Interviewer: The target is ILEI/PANDER domain-containing protein: MPTKITNICQKCGSDQVVFTSDPHQTYIFVKIQTSESQEYSISVNGVKFPLKEVGLLAIVIDACVGKVTKETFFPEEKIKLIENYIKTGIPQRSLVVLTSRGNITNLNISQALMTLGIAKPPNLHNAEHIRFLGFRGNFKPSWVKLFKGLPAEQDSDVIEKYIPLQLEEYGCARVNTSKRKDLELLKQALRMP

The starting minibinder is: GEKIYLTIIVDKGEDFVDLHIFVRYSSGELILEEVERYQNFEETVKLGERQFNRLMKVIKKLQ

Folding the sequences together gives this model.
Amino acid sequence: MPTKITNICQKCGSDQVVFTSDPHQTYIFVKIQTSESQEYSISVNGVKFPLKEVGLLAIVIDACVGKVTKETFFPEEKIKLIENYIKTGIPQRSLVVLTSRGNITNLNISQALMTLGIAKPPNLHNAEHIRFLGFRGNFKPSWVKLFKGLPAEQDSDVIEKYIPLQLEEYGCARVNTSKRKDLELLKQALRMP
Amino acid sequence: GEKIYLTIIVDKGEDFVDLHIFVRYSSGELILEEVERYQNFEETVKLGERQFNRLMKVIKKLQ
Repeated sequence: MPTKITNICQKCGSDQVVFTSDPHQTYIFVKIQTSESQEYSISVNGVKFPLKEVGLLAIVIDACVGKVTKETFFPEEKIKLIENYIKTGIPQRSLVVLTSRGNITNLNISQALMTLGIAKPPNLHNAEHIRFLGFRGNFKPSWVKLFKGLPAEQDSDVIEKYIPLQLEEYGCARVNTSKRKDLELLKQALRMP
Repeated sequence: GEKIYLTIIVDKGEDFVDLHIFVRYSSGELILEEVERYQNFEETVKLGERQFNRLMKVIKKLQ
């Protein structure tokens, strides 16, 4: 019973297609909603984490099991703490979701974001709104994404991503594959024209 | 026996397009994980759909 899930959003820049036969979630769905006229939030598998004040919300998710392990809000007066939090406060093998609300000055996190899978240091200007999805670990996943813009450039678009869980590249424990014959048959099918 | 679940994710990254394939038993045991890198999103989506259909045929035979 195949299910196709399409997550193509031209305004949010999130292009992703999922084909799955899994009736249970073996991946996590992250939705970051930011709008000056609407509620700002991060949603993880339908569970909503609102951002009601000026500041930055950080959600940390275990990449192997898909559970939220930390929710941390940094109000405007604590913006200086964010850089160190990113560098030292996020465990290995974590998905990291960041979103900001309001005009935030002195958000100096470009180098810290490099530790969360961005390939190049971003140019972050004061007062830019950010929406970020990253990974703490040695692997640099393709789904790592940063959106930024000034408040006047902000719109009602939503970032939506289906993030695979339990990848070996994340450092998650390998499962014993005593049924190797199934693996070889599947690999053969992948290679057949 | 255990059911086998297939998921394929085609993700347009900043510089490339990745096709993720993973297969699990219903117990959660991972059978197969592969990542393939491409350039064109729409072509990779078509490839992903073809591979999903082909792998599902194999999976049905294993059940």

Designer: All structures and binding outcomes here are computed, not measured.

Interviewer: Binder L32 rests against target L183 and K187, while V35 grazes target E169. Is the L32→Q, V35→F mutant predicted to outperform the start?

Designer: It is, and becomes the running best. Q32 moves onto target L190, while F35 finds no steady partner. These contacts don't readily explain the gain.

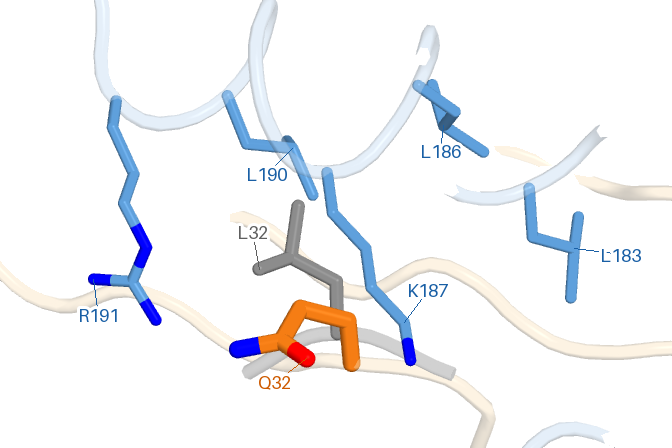
L32→Q near target L183, K187 and L190, with the old side chain gray, the new orange and target residues blue. The close-ups each come from a single predicted structure, whose polar contacts are dashed; the text counts only contacts that most of the models share.

Interviewer: Binder F22 touches target P164 and L167, E49 touches target F19, and R54 hydrogen-bonds to the target backbone at A189 and M192. Is binding gained or reduced with F22→K, E49→L and R54→P?

Designer: Predicted binding falls sharply, and no reliable pose emerges. Proline may break the binder's helix, and lysine may put charge against nonpolar residues.

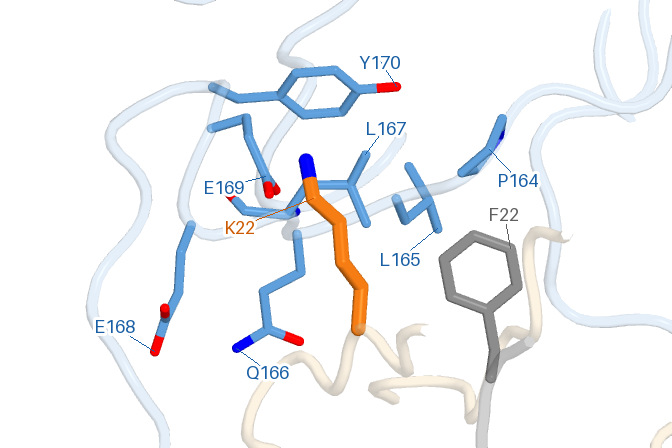
F22→K laid onto the earlier pose, near target P164 and L167.

Interviewer: Binder V23 contacts target L190, and I31 brushes target L183. Do V23→I and I31→V loosen the hold?

Designer: No, the modelled hold is about the same. I23 reaches target L186 and L190, and V31 meets target L183. Both conservative substitutions probably preserve the hydrophobic fit, but neither is kept.

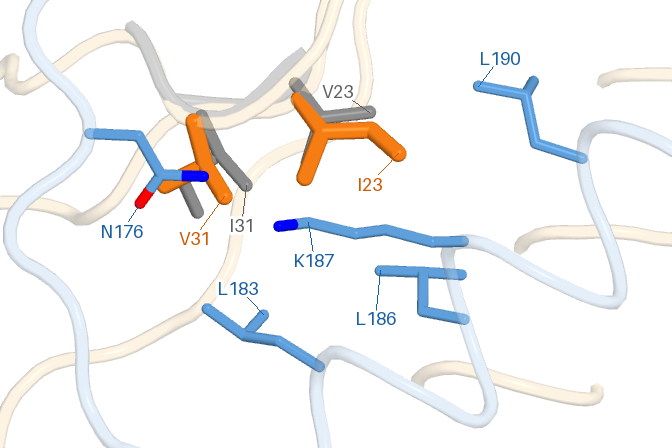
V23→I and I31→V beside target L183, L186 and L190.

Interviewer: Binder L30 lies against target Q166, and helix residue F41 against target D15. Does L30→N with F41→Y outperform the running best?

Designer: No, it is predicted to underperform. Neither new residue keeps a steady contact, and the pose shifts. Making both sites more polar may weaken their packing.

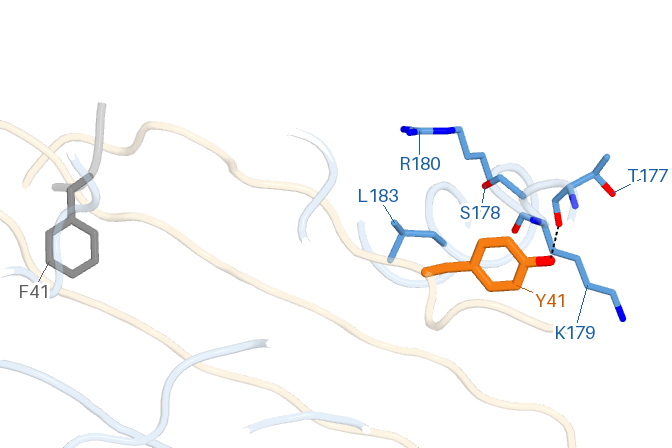
F41→Y, with the old binder laid onto the new pose and target K179, R180 and L183 drawn.

Interviewer: Binder D18 hydrogen-bonds to target S142, L30 touches target Q166, and E33 sits on target L167 near E168 and E169. Is binding gained or reduced with D18→E, L30→R and E33→L?

Designer: Gained, in the prediction, so all three carry forward. E18 also bonds to target S142's backbone, R30 meets target L165, and L33 settles against target L186 and K187. Longer reach at 18 and relief of charge repulsion at 33 may both contribute.

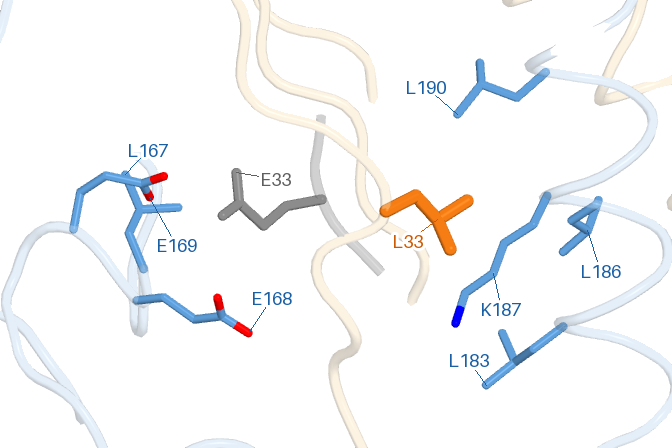
E33→L among target E168, E169, L186 and K187.

Interviewer: Binder loop residue G13 skims target S142, and F35 now rests on target F139 and E169. Do G13→S and F35→L weaken the hold?

Designer: Yes, the computed hold is far weaker. S13 has no stable contact, and L35 only grazes target Q166 and E169. Lost aromatic packing or lost glycine flexibility could be responsible.

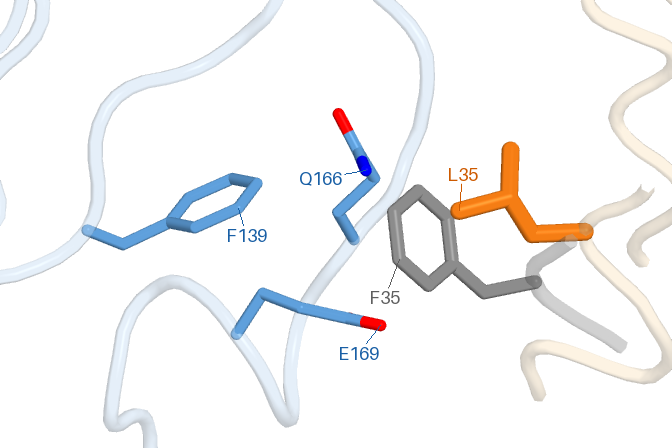
F35→L near target F139, Q166 and E169.

Interviewer: Binder H20 touches target P164. Y25 lies against target R180, D182 and L183 and hydrogen-bonds to D182, which binder L62 also touches. Do H20→Q, Y25→F and L62→W beat the running best?

Designer: No, predicted binding is worse. Q20 moves to target L167, W62 adds target L185, and F25 retains only target R180. Removing the hydroxyl that bonds to the aspartate is a plausible cost, though it isn't isolated.

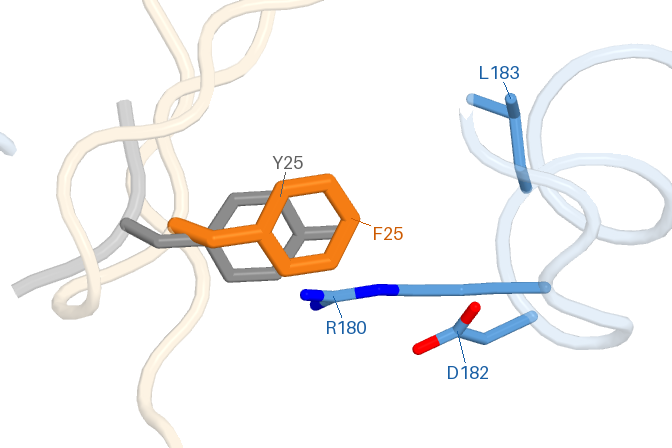
Y25→F beside target R180, D182 and L183.

Interviewer: Binder I8 and F52 both contact target F19, with F52 also reaching target P2 and T20, while F35 covers target F139 and E169. Does binding rise or fall with I8→S, F35→K and F52→I?

Designer: It is expected to fall. S8 keeps only its backbone bond, I52 touches only target F19, and K35 leaves target F139 but forms a salt bridge with target E169. That bridge apparently cannot repay the lost hydrophobic packing.

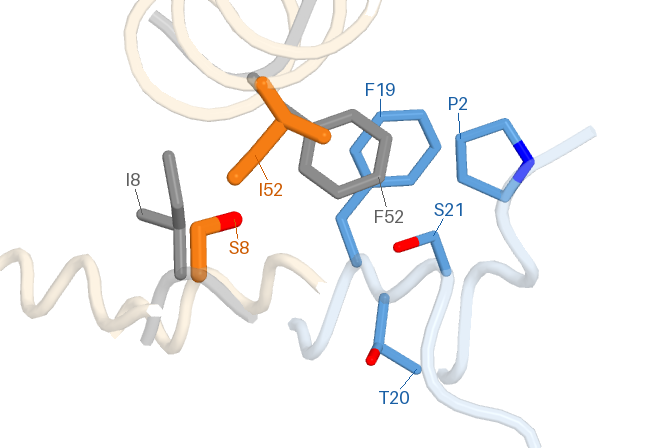
F52→I and I8→S around target P2, F19 and T20.

Interviewer: Binder Y5 lies along target S21, D22 and P23, binder D15 has no steady partner, and E29 touches target V175 and pairs with target R180. Do Y5→L, D15→Y and E29→Q reduce the hold?

Designer: Yes, the predicted hold drops greatly. L5 loses target S21, Y15 merely brushes target K120, and Q29 forfeits the salt bridge. Losing both the ring at 5 and the charge at 29 may account for it.

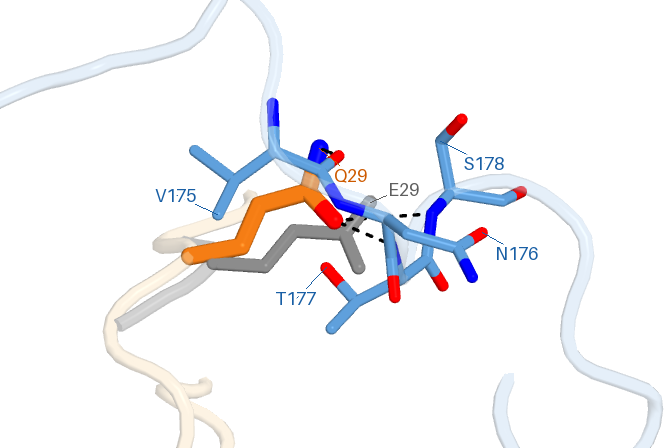
E29→Q near target V175 and T177, with the old binder laid onto the new pose.

Interviewer: Binder E18 hydrogen-bonds to target S142, and E49 leans on target F19. Does E18→P with E49→R outperform the running best?

Designer: No, it is predicted to do far worse. Both positions still touch their partners, but P18 loses the hydrogen bonds. Proline, lacking a backbone NH, probably also disturbs the binder's second strand.

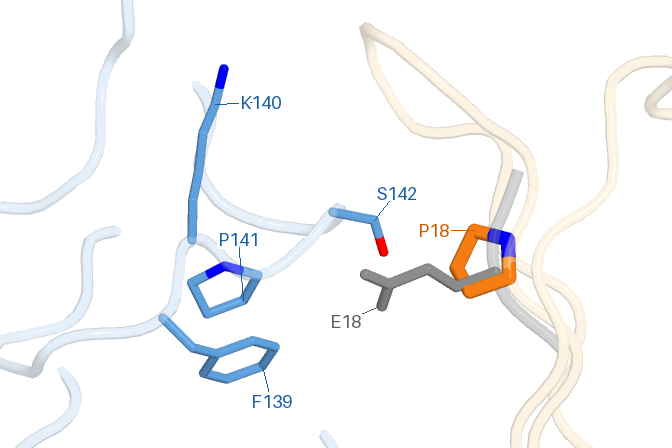
E18→P beside target P141 and S142.

Interviewer: Binder K12 pairs backbones with target D15, E18 bonds to target S142, and helix residue G48 scarcely reaches target F19. Is binding gained or reduced with K12→R, E18→Q and G48→M?

Designer: Greatly reduced, as modelled. R12 adds a salt bridge to target D15 and M48 rests on target F19, but Q18 loses its hydrogen bonds. This suggests position 18 needs an acid, although the added bulk elsewhere could also hurt.

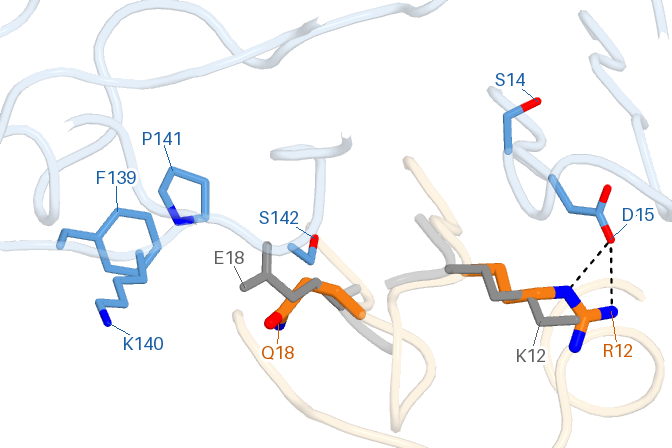
K12→R and E18→Q with target D15 and S142.

Interviewer: Binder E29 pairs with target R180, and L33 contacts target L186 and K187. Do E29→Q and L33→W loosen the hold?

Designer: Yes, the expected hold is much weaker. W33 spreads onto target L183 and L190, while Q29 touches target V175 without the salt bridge. Both mutants containing Q29 fare badly, suggesting the charge matters, though tryptophan may also crowd the site.

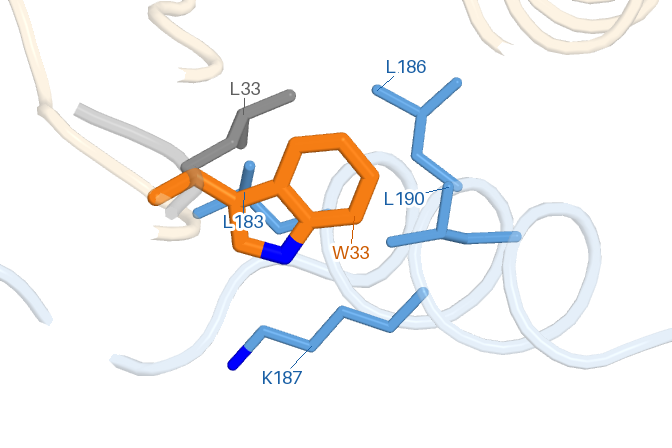
L33→W against target L183, L186, K187 and L190.

Interviewer: Binder F22 now sits on target Y27 and P164, and E49 on target F19. Does F22→I with E49→D beat the running best?

Designer: No, predicted performance is on par, and neither is kept. I22 only skims target T26, P164 and L167, while D49 stays on target F19. The ring at 22 seems dispensable.

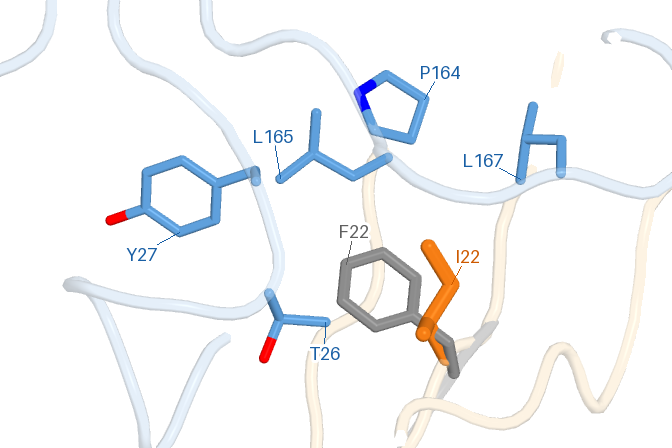
F22→I near target T26, Y27, P164 and L167.

Interviewer: Binder V10 pairs backbones with target V17, and R54 bonds to the target backbone at A189, M192 and P193. Does binding rise or fall with V10→Y and R54→T?

Designer: Neither; computed binding is similar, so the running best stands. Y10 adds packing against target V17 and F19, while T54 loses steady contact. A gain and a loss may cancel, or both may matter little.

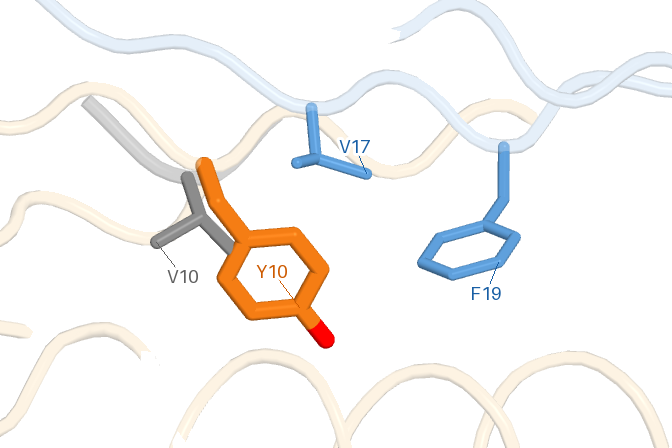
V10→Y beside target V17 and F19.

Interviewer: Binder R30 touches target L165, and E49 target F19. Do R30→M and E49→K reduce the hold?

Designer: No, the predicted hold is essentially unaffected, and neither carries forward. M30 meets target I28 and Q166, and its backbone bonds to target R174. K49 stays on target F19, so that contact apparently tolerates either charge.

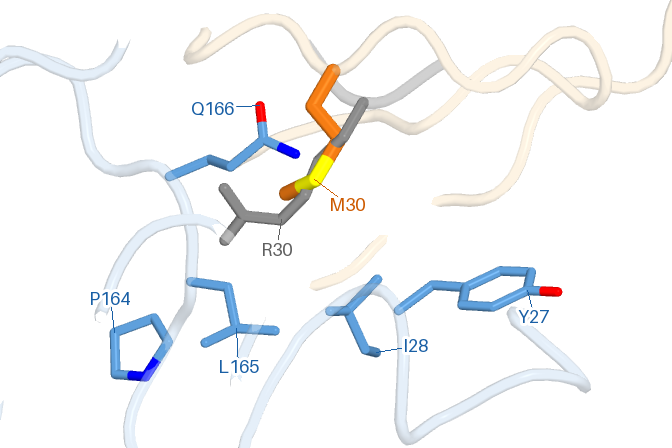
R30→M among target I28, L165 and Q166.

Interviewer: Binder D11 hydrogen-bonds to target Q16, S142 and W143 and pairs with target K161. I31 touches target V175, T177 and L183, and Q51 bonds to target L190's backbone. Do D11→L, I31→Y and Q51→W outperform the running best?

Designer: No, they are predicted to underperform. L11 rests on target Q16 and P164, Y31 adds target R180, and W51 touches target L190 without bonding. Packing seems a poor replacement for those polar links.

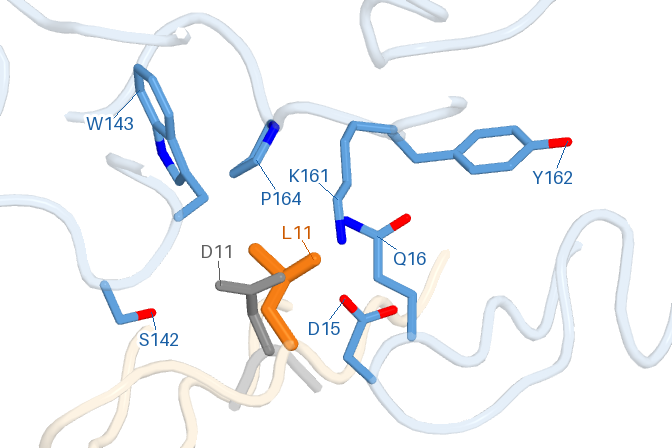
D11→L amid target Q16, S142, W143 and K161.

Interviewer: Binder Y5 lies along target S21, D22 and P23, and helix residue L55 against target L186 and L190. Is binding gained or reduced with Y5→F and L55→M?

Designer: Predicted binding is gained, and both are kept. Their partners stay the same, while binder E14 gains a salt bridge to target K145. Flexible methionine might fit better, but the contacts don't settle the cause.

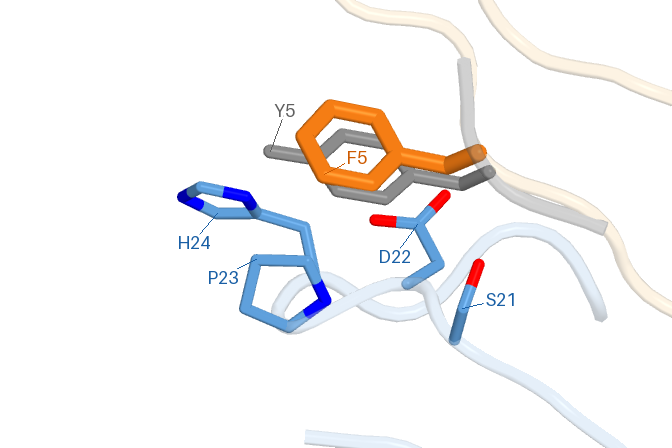
Y5→F beside target S21, D22 and P23.

Interviewer: Which design is best overall?

Designer: The one carrying Y5→F, D18→E, L30→R, L32→Q, E33→L, V35→F and L55→M, predicted to bind far better than the start: GEKIFLTIIVDKGEDFVELHIFVRYSSGERIQLEFERYQNFEETVKLGERQFNRMMKVIKKLQ

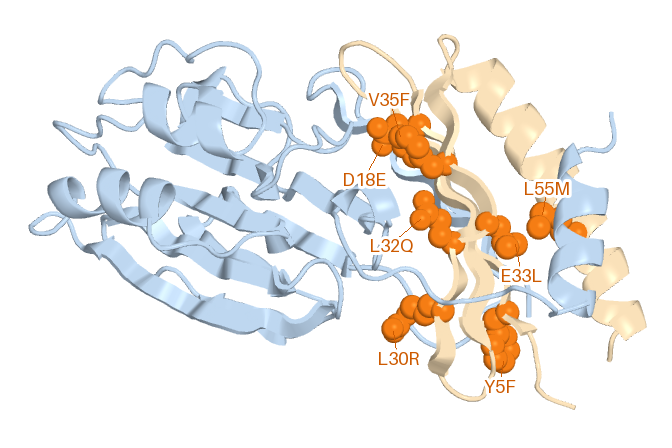
The final complex, with the target pale blue, the binder pale orange and substituted side chains as orange spheres.

Interviewer: What does this target want from a binder?

Designer: The predictions favor a first strand whose positions 6, 8, 10 and 12 pair backbones with target S21, F19, V17 and D15. Around it they favor hydrophobic side chains: binder 8 and 52 on target F19, and 33, 55, 58 and 59 on the target helix around L186. Aromatics suit binder 5, along target S21 to P23, and 35, on target F139.

They also favor acids at binder 11, 18 and 29, facing target K161, S142 and R180 respectively, and tyrosine at 25 to bond with target D182. Binder 22, 30 and 49 allow some variety.

They disfavor proline within the binder's strands or helix, an acid at 33 near target E168 and E169, and trading polar anchors for bulk. Because the substitutions come in groups, each single-position preference remains an inference.